# Reshaping a nanobody against an Spx/MgsR family protein

The target, an Spx/MgsR family RNA polymerase-binding regulatory protein from Aliikangiella: MSNALQVYGIRNCDTVKKALKWLNENQLDTEFHDFKKESLPEAVVAEWFSQIDQKKLINRRGLTWRKLDDSQKALTEPSDLIPLIIENPTLVKRPVVFHQGVWSVGYDESDWQSRFL

The starting nanobody: QVQLQESGGGLVQAGGSLRLSCAASEHTSSIQLMGWFRQAPGKEREFVAAISKFGAITYYADSVKGRFTISRDNAKRTQYLQMSSLKPEDTAVYYCAAAESLKGPKSPEGYQYWGQGTQVTVSS

Computed backbone of the complex, before any changes:
């Protein structure tokens, strides 16, 4: 219970597997949220946009983005992008991690050593 | 059903500080926003502050900005309202509330769960 690192991602993703392995090997208590199994809450995604640059958060080079129609690809405001992400959660780069008030995206071993160890 | 329990109210001199706590009976994934409202005798319930599930988004009434800070501890399922530089005008019953969305964060109608309230009295 509690002060665990919050990790959002998809368990079968290679980057997420590496991240979870690193957290476990460093004995860091984590709570994993698989957003293929449970929908992302609107408020959680809103928190991401409040702290993370959308260019870092959204994968605009992947298959999920490329399948969007032109009107969806034209959206730029967080209020429009949040429902798009909830309907298409694989648009989000992963993992997205919360620790001690700070959201970040991606597995970055040097950053994680300085922040979590 | 989520039950909310306030604590930390009391009597304090003007200029003083108090910390209100609100504990939730259970952790529920549906709650996205926690807030504080207050009601003085003869007045309508007014918004004080609110905080999103993980704390990255906060809202404050203009009358409390710079004096009150809302925070939360998810491990304890508890939110806090740190009140500083208290004024007699802050005297009210303070209510903890919880909402299932971020819509209308300053409106009581946006909140589905309410505590019983805790009295804060600020003497001059």
């Amino acid at each position: 219970m509690s002060n665990a690192l919050q990790v959002y991602g998809i368990r079968n993703c290679d980057t997420v597997k590496k991240a979870l392995k690193w957290l476990n090997e460093n004995q860091l208590d984590t709570e994993f949220h698989d957003f293929k199994k449970e929908s992302l809450p609107e408020a959680v995604v809103a928190e991401w946009f409040s702290q993370i640059d959308q260019k870092k958060l959204i994968n605009r080079r992947g298959l999920t983005w490329r399948k969007l129609d032109d009107s969806q690809k034209a959206l730029t405001e967080p209020s429009d992008l949040i429902p798009l992400i909830i309907e298409n959660p694989t648009l989000v780069k992963r993992p997205v991690v919360f620790h001690q008030g700070v959201w970040s995206v991606g597995y970055d071993e040097s950053d994680w050593q300085s922040r979590f160890l | 059903q989520v039950q909310l329990q306030e604590s930390g109210g009391g009597l304090v001199q003007a200029g003083g500080s108090l910390r209100l706590s609100c504990a939730a009976s259970e952790h529920t994934s549906s709650i996205q926003l926690m807030g504080w409202f207050r009601q003085a005798p003869g007045k309508e319930r007014e918004f004080v502050a609110a905080i999103s599930k993980f704390g990255a988004i906060t809202y404050y009434a203009d009358s409390v900005k710079g004096r009150f800070t809302i925070s939360r501890d998810n491990a304890k399922r508890t939110q806090y309202l740190q009140m500083s530089s208290l004024k007699p005008e802050d005297t009210a019953v303070y209510y903890c509330a919880a909402a299932e969305s971020l819509k209308g964060p300053k409106s009581p109608e946006g909140y589905q769960y309410w505590g019983q309230g805790t009295q804060v009295t600020v003497s001059s």

The site centers on a target helix carrying Glu42, Ala43, Val44, Ala46, Glu47 and Gln51, beside Pro41 and the strand residues Gln6, Phe98 and Trp103. The nanobody's CDR2 gathers around Glu47, while CDR1 and CDR3 touch Ala43. Numbering is sequential along each chain, with no antibody scheme. All structures and outcomes are computed, and none has been checked by experiment.

Each variant is built on the running best and compared with it.

## 1. What do Q32Y and L102V do together?

Predicted affinity decreases. The binder's Gln32 in CDR1 and Leu102 in CDR3 both rest on target Ala43, and the variant has no reliable pose. Tyrosine adds bulk while valine shortens reach, but their effects cannot be separated.

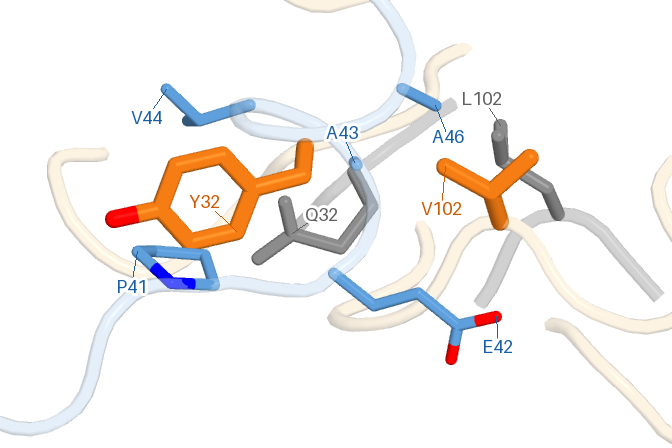
Q32Y and L102V near target Glu42, Ala43 and Ala46, with old side chains gray, new ones orange and target residues blue. In every panel, a dashed line is a polar contact in that particular model; a bond that most other predictions lack is treated as absent in the text.

## 2. How does I57L fare?

The change is predicted to be deleterious. Ile57 in CDR2 lies against target Ala46 and Glu47, whereas the leucine version cannot be placed with confidence. The two side chains differ only in branching, and the contacts do not explain the loss.

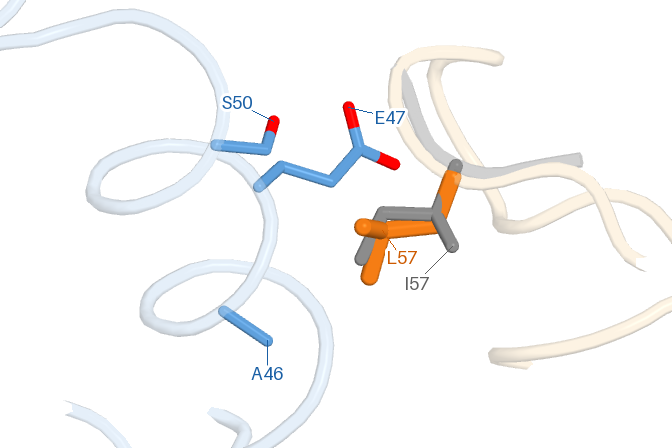
I57L beside target Ala46, Glu47 and Ser50.

## 3. What follows from F54I?

The modelled interface deteriorates. Phe54 in CDR2 nestles among target Gln6, Val44, Glu47, Phe98 and Trp103, and its backbone hydrogen-bonds to Glu47. With isoleucine, the pose becomes uncertain. It is still hydrophobic, but probably cannot cover the same surface as a flat ring.

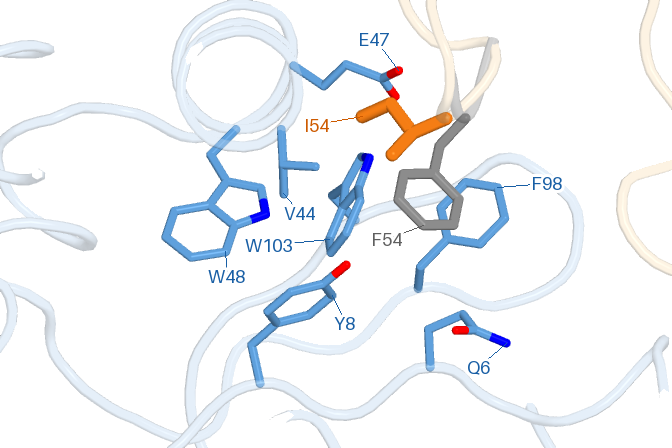
F54I laid onto the earlier pose, among target Val44, Phe98 and Trp103.

## 4. What is the effect of G55N?

This is a predicted loss. Gly55 in CDR2 only grazes target Glu47, and no dependable arrangement emerges with asparagine. Glycine may give the loop a tight bend or a clearance that a side chain disturbs.

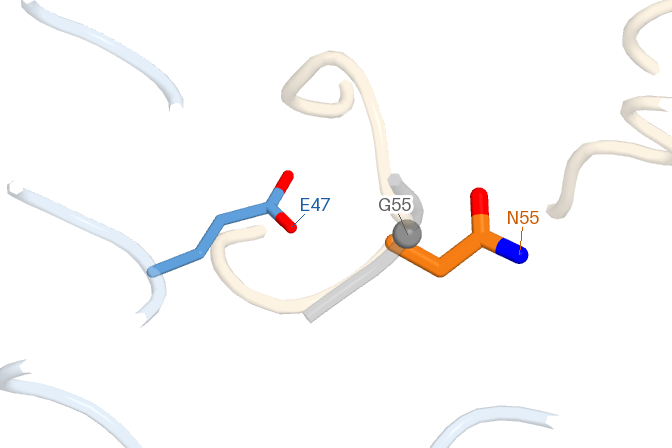
G55N next to target Glu47.

## 5. What happens with A56W?

The change is expected to hurt. Ala56 in CDR2 touches target Glu47 and Gln51 and makes a backbone hydrogen bond to Glu47. Tryptophan leaves the docking unresolved, plausibly because its double ring is too large to sit so close to the helix.

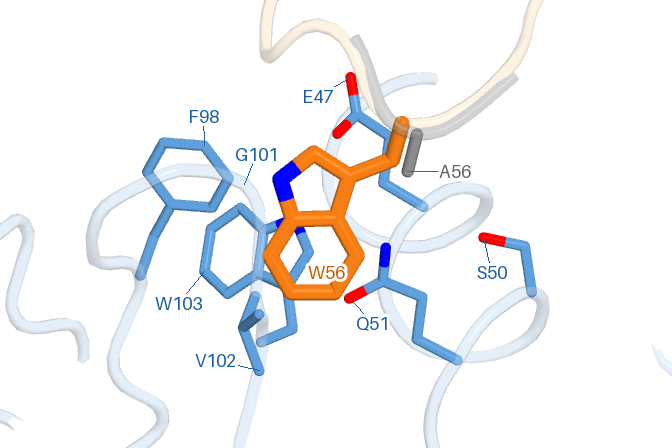
A56W superimposed on the earlier pose, near target Glu47, Gln51 and Trp103.

## 6. How do A56V and I57L fare as a pair?

Predicted affinity increases, and this variant becomes the running best. Both CDR2 positions keep their target partners: Val56 meets Glu47 and Gln51, with the backbone bond intact, and Leu57 meets Ala46 and Glu47. Elsewhere, the binder's Gln32 gains a hydrogen bond to the Ala43 backbone and Leu102 reaches Glu42, while Lys53 loses its backbone bond to Glu47.

These shifts suggest that the nanobody settles a little differently. Since I57L alone was unfavorable, valine may supply the benefit or the two may cooperate; A56V is not tested alone.

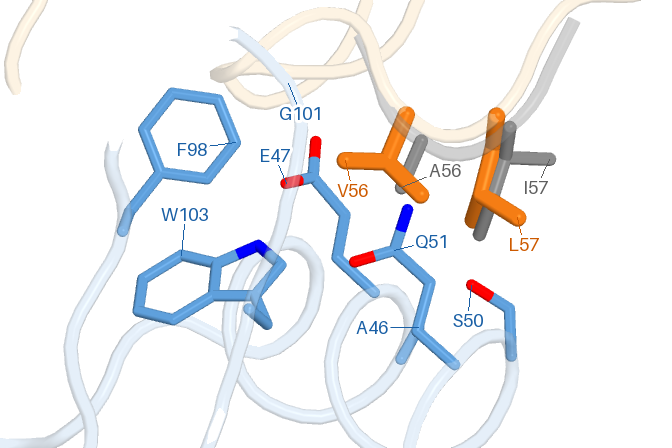
A56V and I57L along target Ala46, Glu47 and Gln51.

## 7. What does F54E do?

The result is a large predicted loss, with no trustworthy pose. The binder's Phe54 ring lies against target Gln6, Val44, Phe98 and Trp103. Glutamate removes that ring, as isoleucine did, and probably also brings a negative charge into a largely nonpolar patch near Glu47.

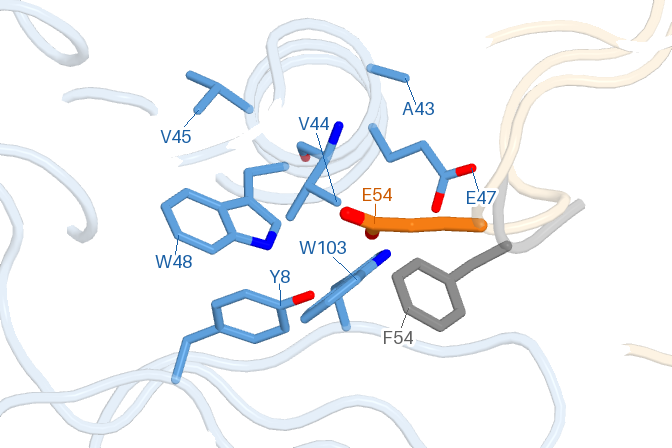
F54E laid onto the earlier pose, near target Val44, Glu47 and Trp103.

## 8. What comes of L57T with L102N?

Predicted affinity decreases sharply. The binder's Leu57 covers target Ala46 and Glu47, and Leu102 covers Glu42 and Ala43. With smaller, polar residues at both positions, the complex is poorly defined. Lost hydrophobic contact is a likely cause, though neither change can be singled out.

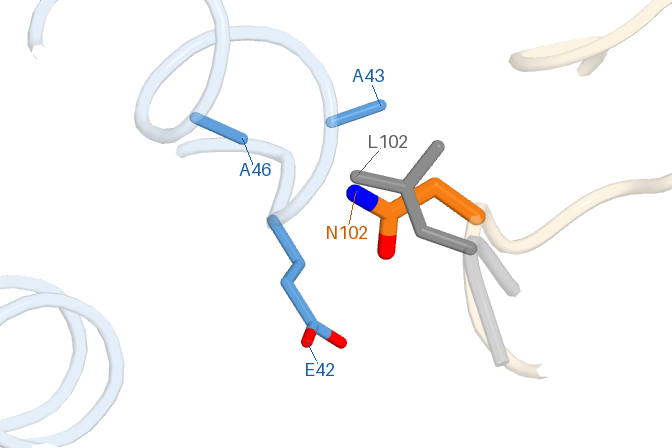
L102N beside target Glu42, Ala43 and Ala46.

## 9. How does K53D affect the design?

The change is predicted to be deleterious. Lys53 in CDR2 merely brushes target Pro41, Ala43, Val44 and Glu47, yet aspartate leaves the placement in doubt. Its short, charged side chain may be a poor match for the nonpolar residues here, and Glu47 may repel it.

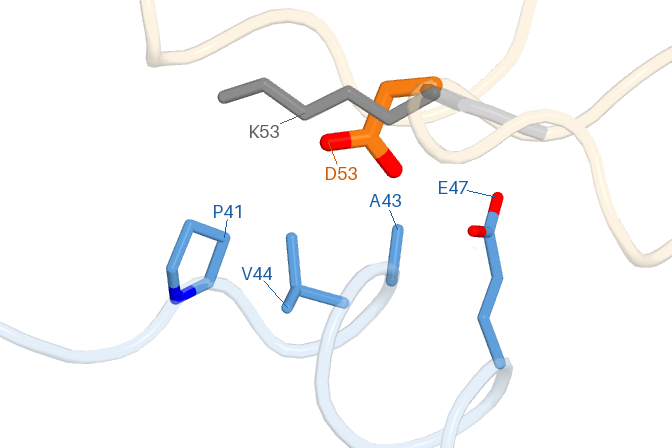
K53D overlaid on the earlier pose, near target Pro41, Val44 and Glu47.

## 10. What does G55N do alongside Val56 and Leu57?

The modelled interface deteriorates markedly. In this running best, the binder's Gly55 makes a backbone hydrogen bond to target Glu47, and asparagine again yields no convincing pose. A disturbed loop shape could cost more now that this stretch of backbone engages the target directly.

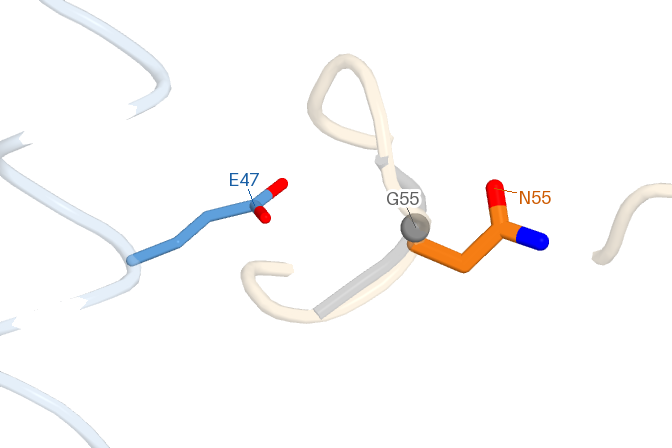
G55N facing target Glu47.

## 11. What is the result of K53M?

It brings a large predicted gain and is carried forward. Where the binder's Lys53 made only glancing contact, Met53 packs against target Pro41, which Gln32 now reaches too. Methionine is long and flexible like lysine but uncharged, so it probably suits the nonpolar proline ring better than either lysine or aspartate.

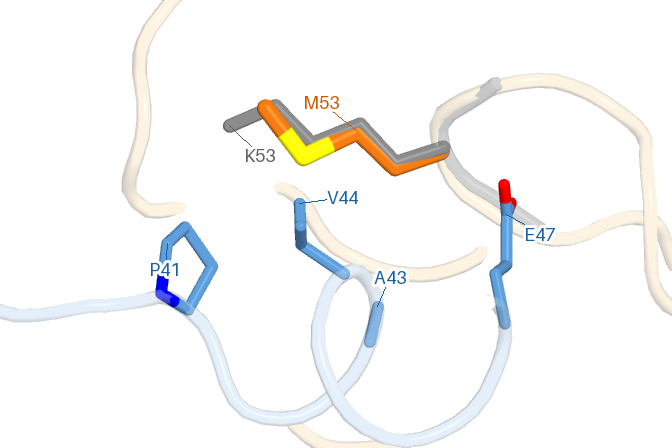
K53M near target Pro41, Ala43, Val44 and Glu47.

## 12. How do F54Y and G55T work together?

The pair is expected to hurt badly. The binder's Phe54 occupies the patch around target Val44, Phe98 and Trp103, and both it and Gly55 bond to Glu47 through the backbone. The variant finds no clear seat. Tyrosine's hydroxyl could be hard to bury, or threonine could strain the loop; either might be responsible.

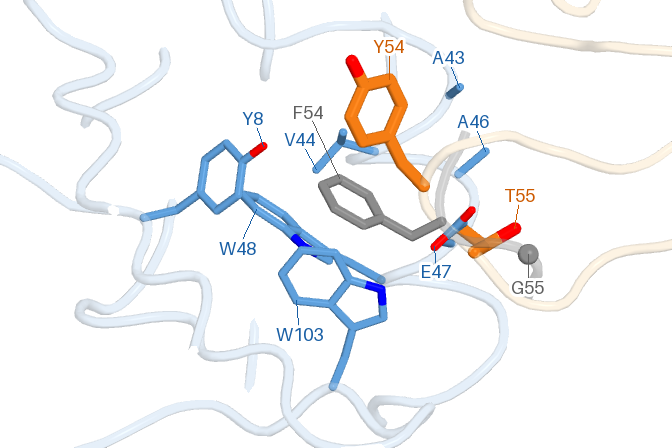
F54Y and G55T laid onto the earlier pose, near target Val44, Glu47 and Trp103.

## 13. What about Q32L with K103R?

Predicted affinity decreases steeply, and the binding geometry becomes uncertain. The binder's Gln32 lies along target Pro41, Glu42 and Ala43, hydrogen-bonding to the backbone of the latter two. Leucine's side chain cannot make such bonds. Lys103 in CDR3 has no lasting target contact, which makes Q32L the likelier cause, although the variant does not isolate it.

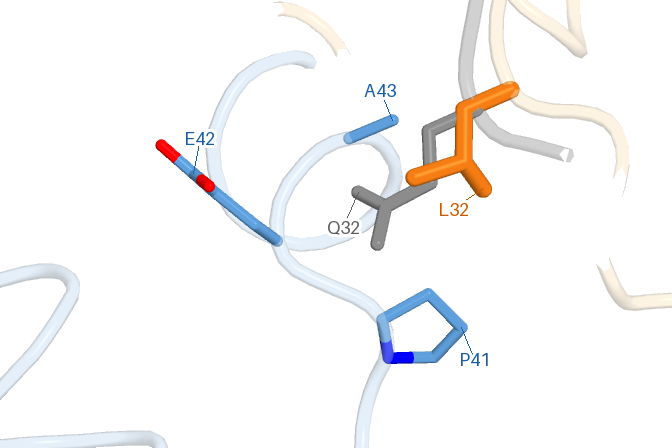
Q32L beside target Pro41, Glu42 and Ala43.

## 14. What does Q32I do by itself?

The outcome is a predicted loss. The binder's Ile32 still touches target Ala43, but gives up glutamine's hydrogen bonds and its contact with Pro41 and Glu42. A new backbone hydrogen bond between Leu102 and Glu42 apparently does not compensate. Exposed backbone at the start of a helix welcomes polar partners, which may explain why glutamine suits this spot.

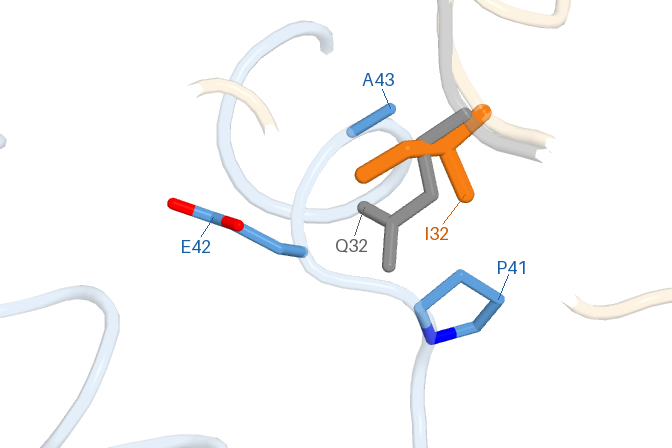
Q32I against target Pro41, Glu42 and Ala43.

## 15. Where does L102F lead?

The modelled interface improves, and the change is kept. Phe102 in CDR3 retains leucine's contacts with target Glu42 and Ala43 and extends to Ala46. The small alanine side chains probably leave a shallow surface that a broad ring covers well.

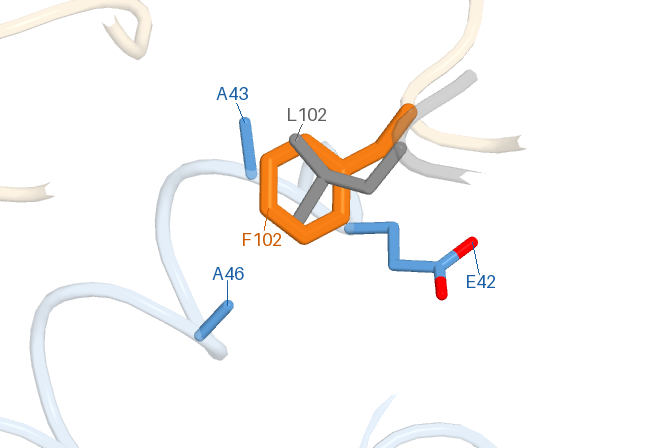
L102F over target Glu42, Ala43 and Ala46.

## Which design is best overall?

The best design carries K53M, A56V, I57L and L102F. Its interface is modelled with confidence and predicted to be far better than the starting one.

Its sequence: QVQLQESGGGLVQAGGSLRLSCAASEHTSSIQLMGWFRQAPGKEREFVAAISMFGVLTYYADSVKGRFTISRDNAKRTQYLQMSSLKPEDTAVYYCAAAESFKGPKSPEGYQYWGQGTQVTVSS

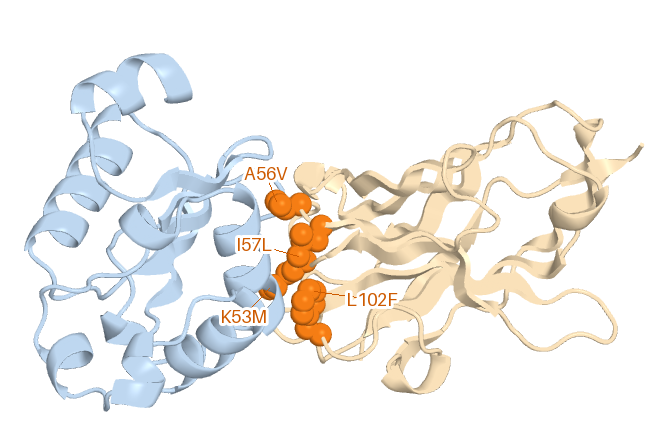
The whole final complex, with the target pale blue, the binder pale orange and side chains that differ from the start as orange spheres.

## What does this target want from a binder?

The predictions favor a CDR2 loop wrapped around target Glu47, with hydrogen bonds from binder Ser52 and the backbone of Met53, Phe54 and Gly55. Phenylalanine is preferred at 54, against target Val44, Phe98 and Trp103, and glycine at 55.

Around this core, they favor nonpolar side chains of the right size: methionine at 53 against target Pro41, valine at 56 paired with leucine at 57 along the helix, and phenylalanine at 102 over Glu42, Ala43 and Ala46. Binder position 32 does best with glutamine, whose amide can bond to the Glu42 and Ala43 backbone.

The predictions argue against acidic residues at binder positions 53 and 54, losing the ring at 54, asparagine at 55, tryptophan at 56, isoleucine at 32, and making 57 and 102 small and polar together. They also favor judging neighboring changes in combination, since leucine at 57 is a predicted loss alone but part of a gain beside valine.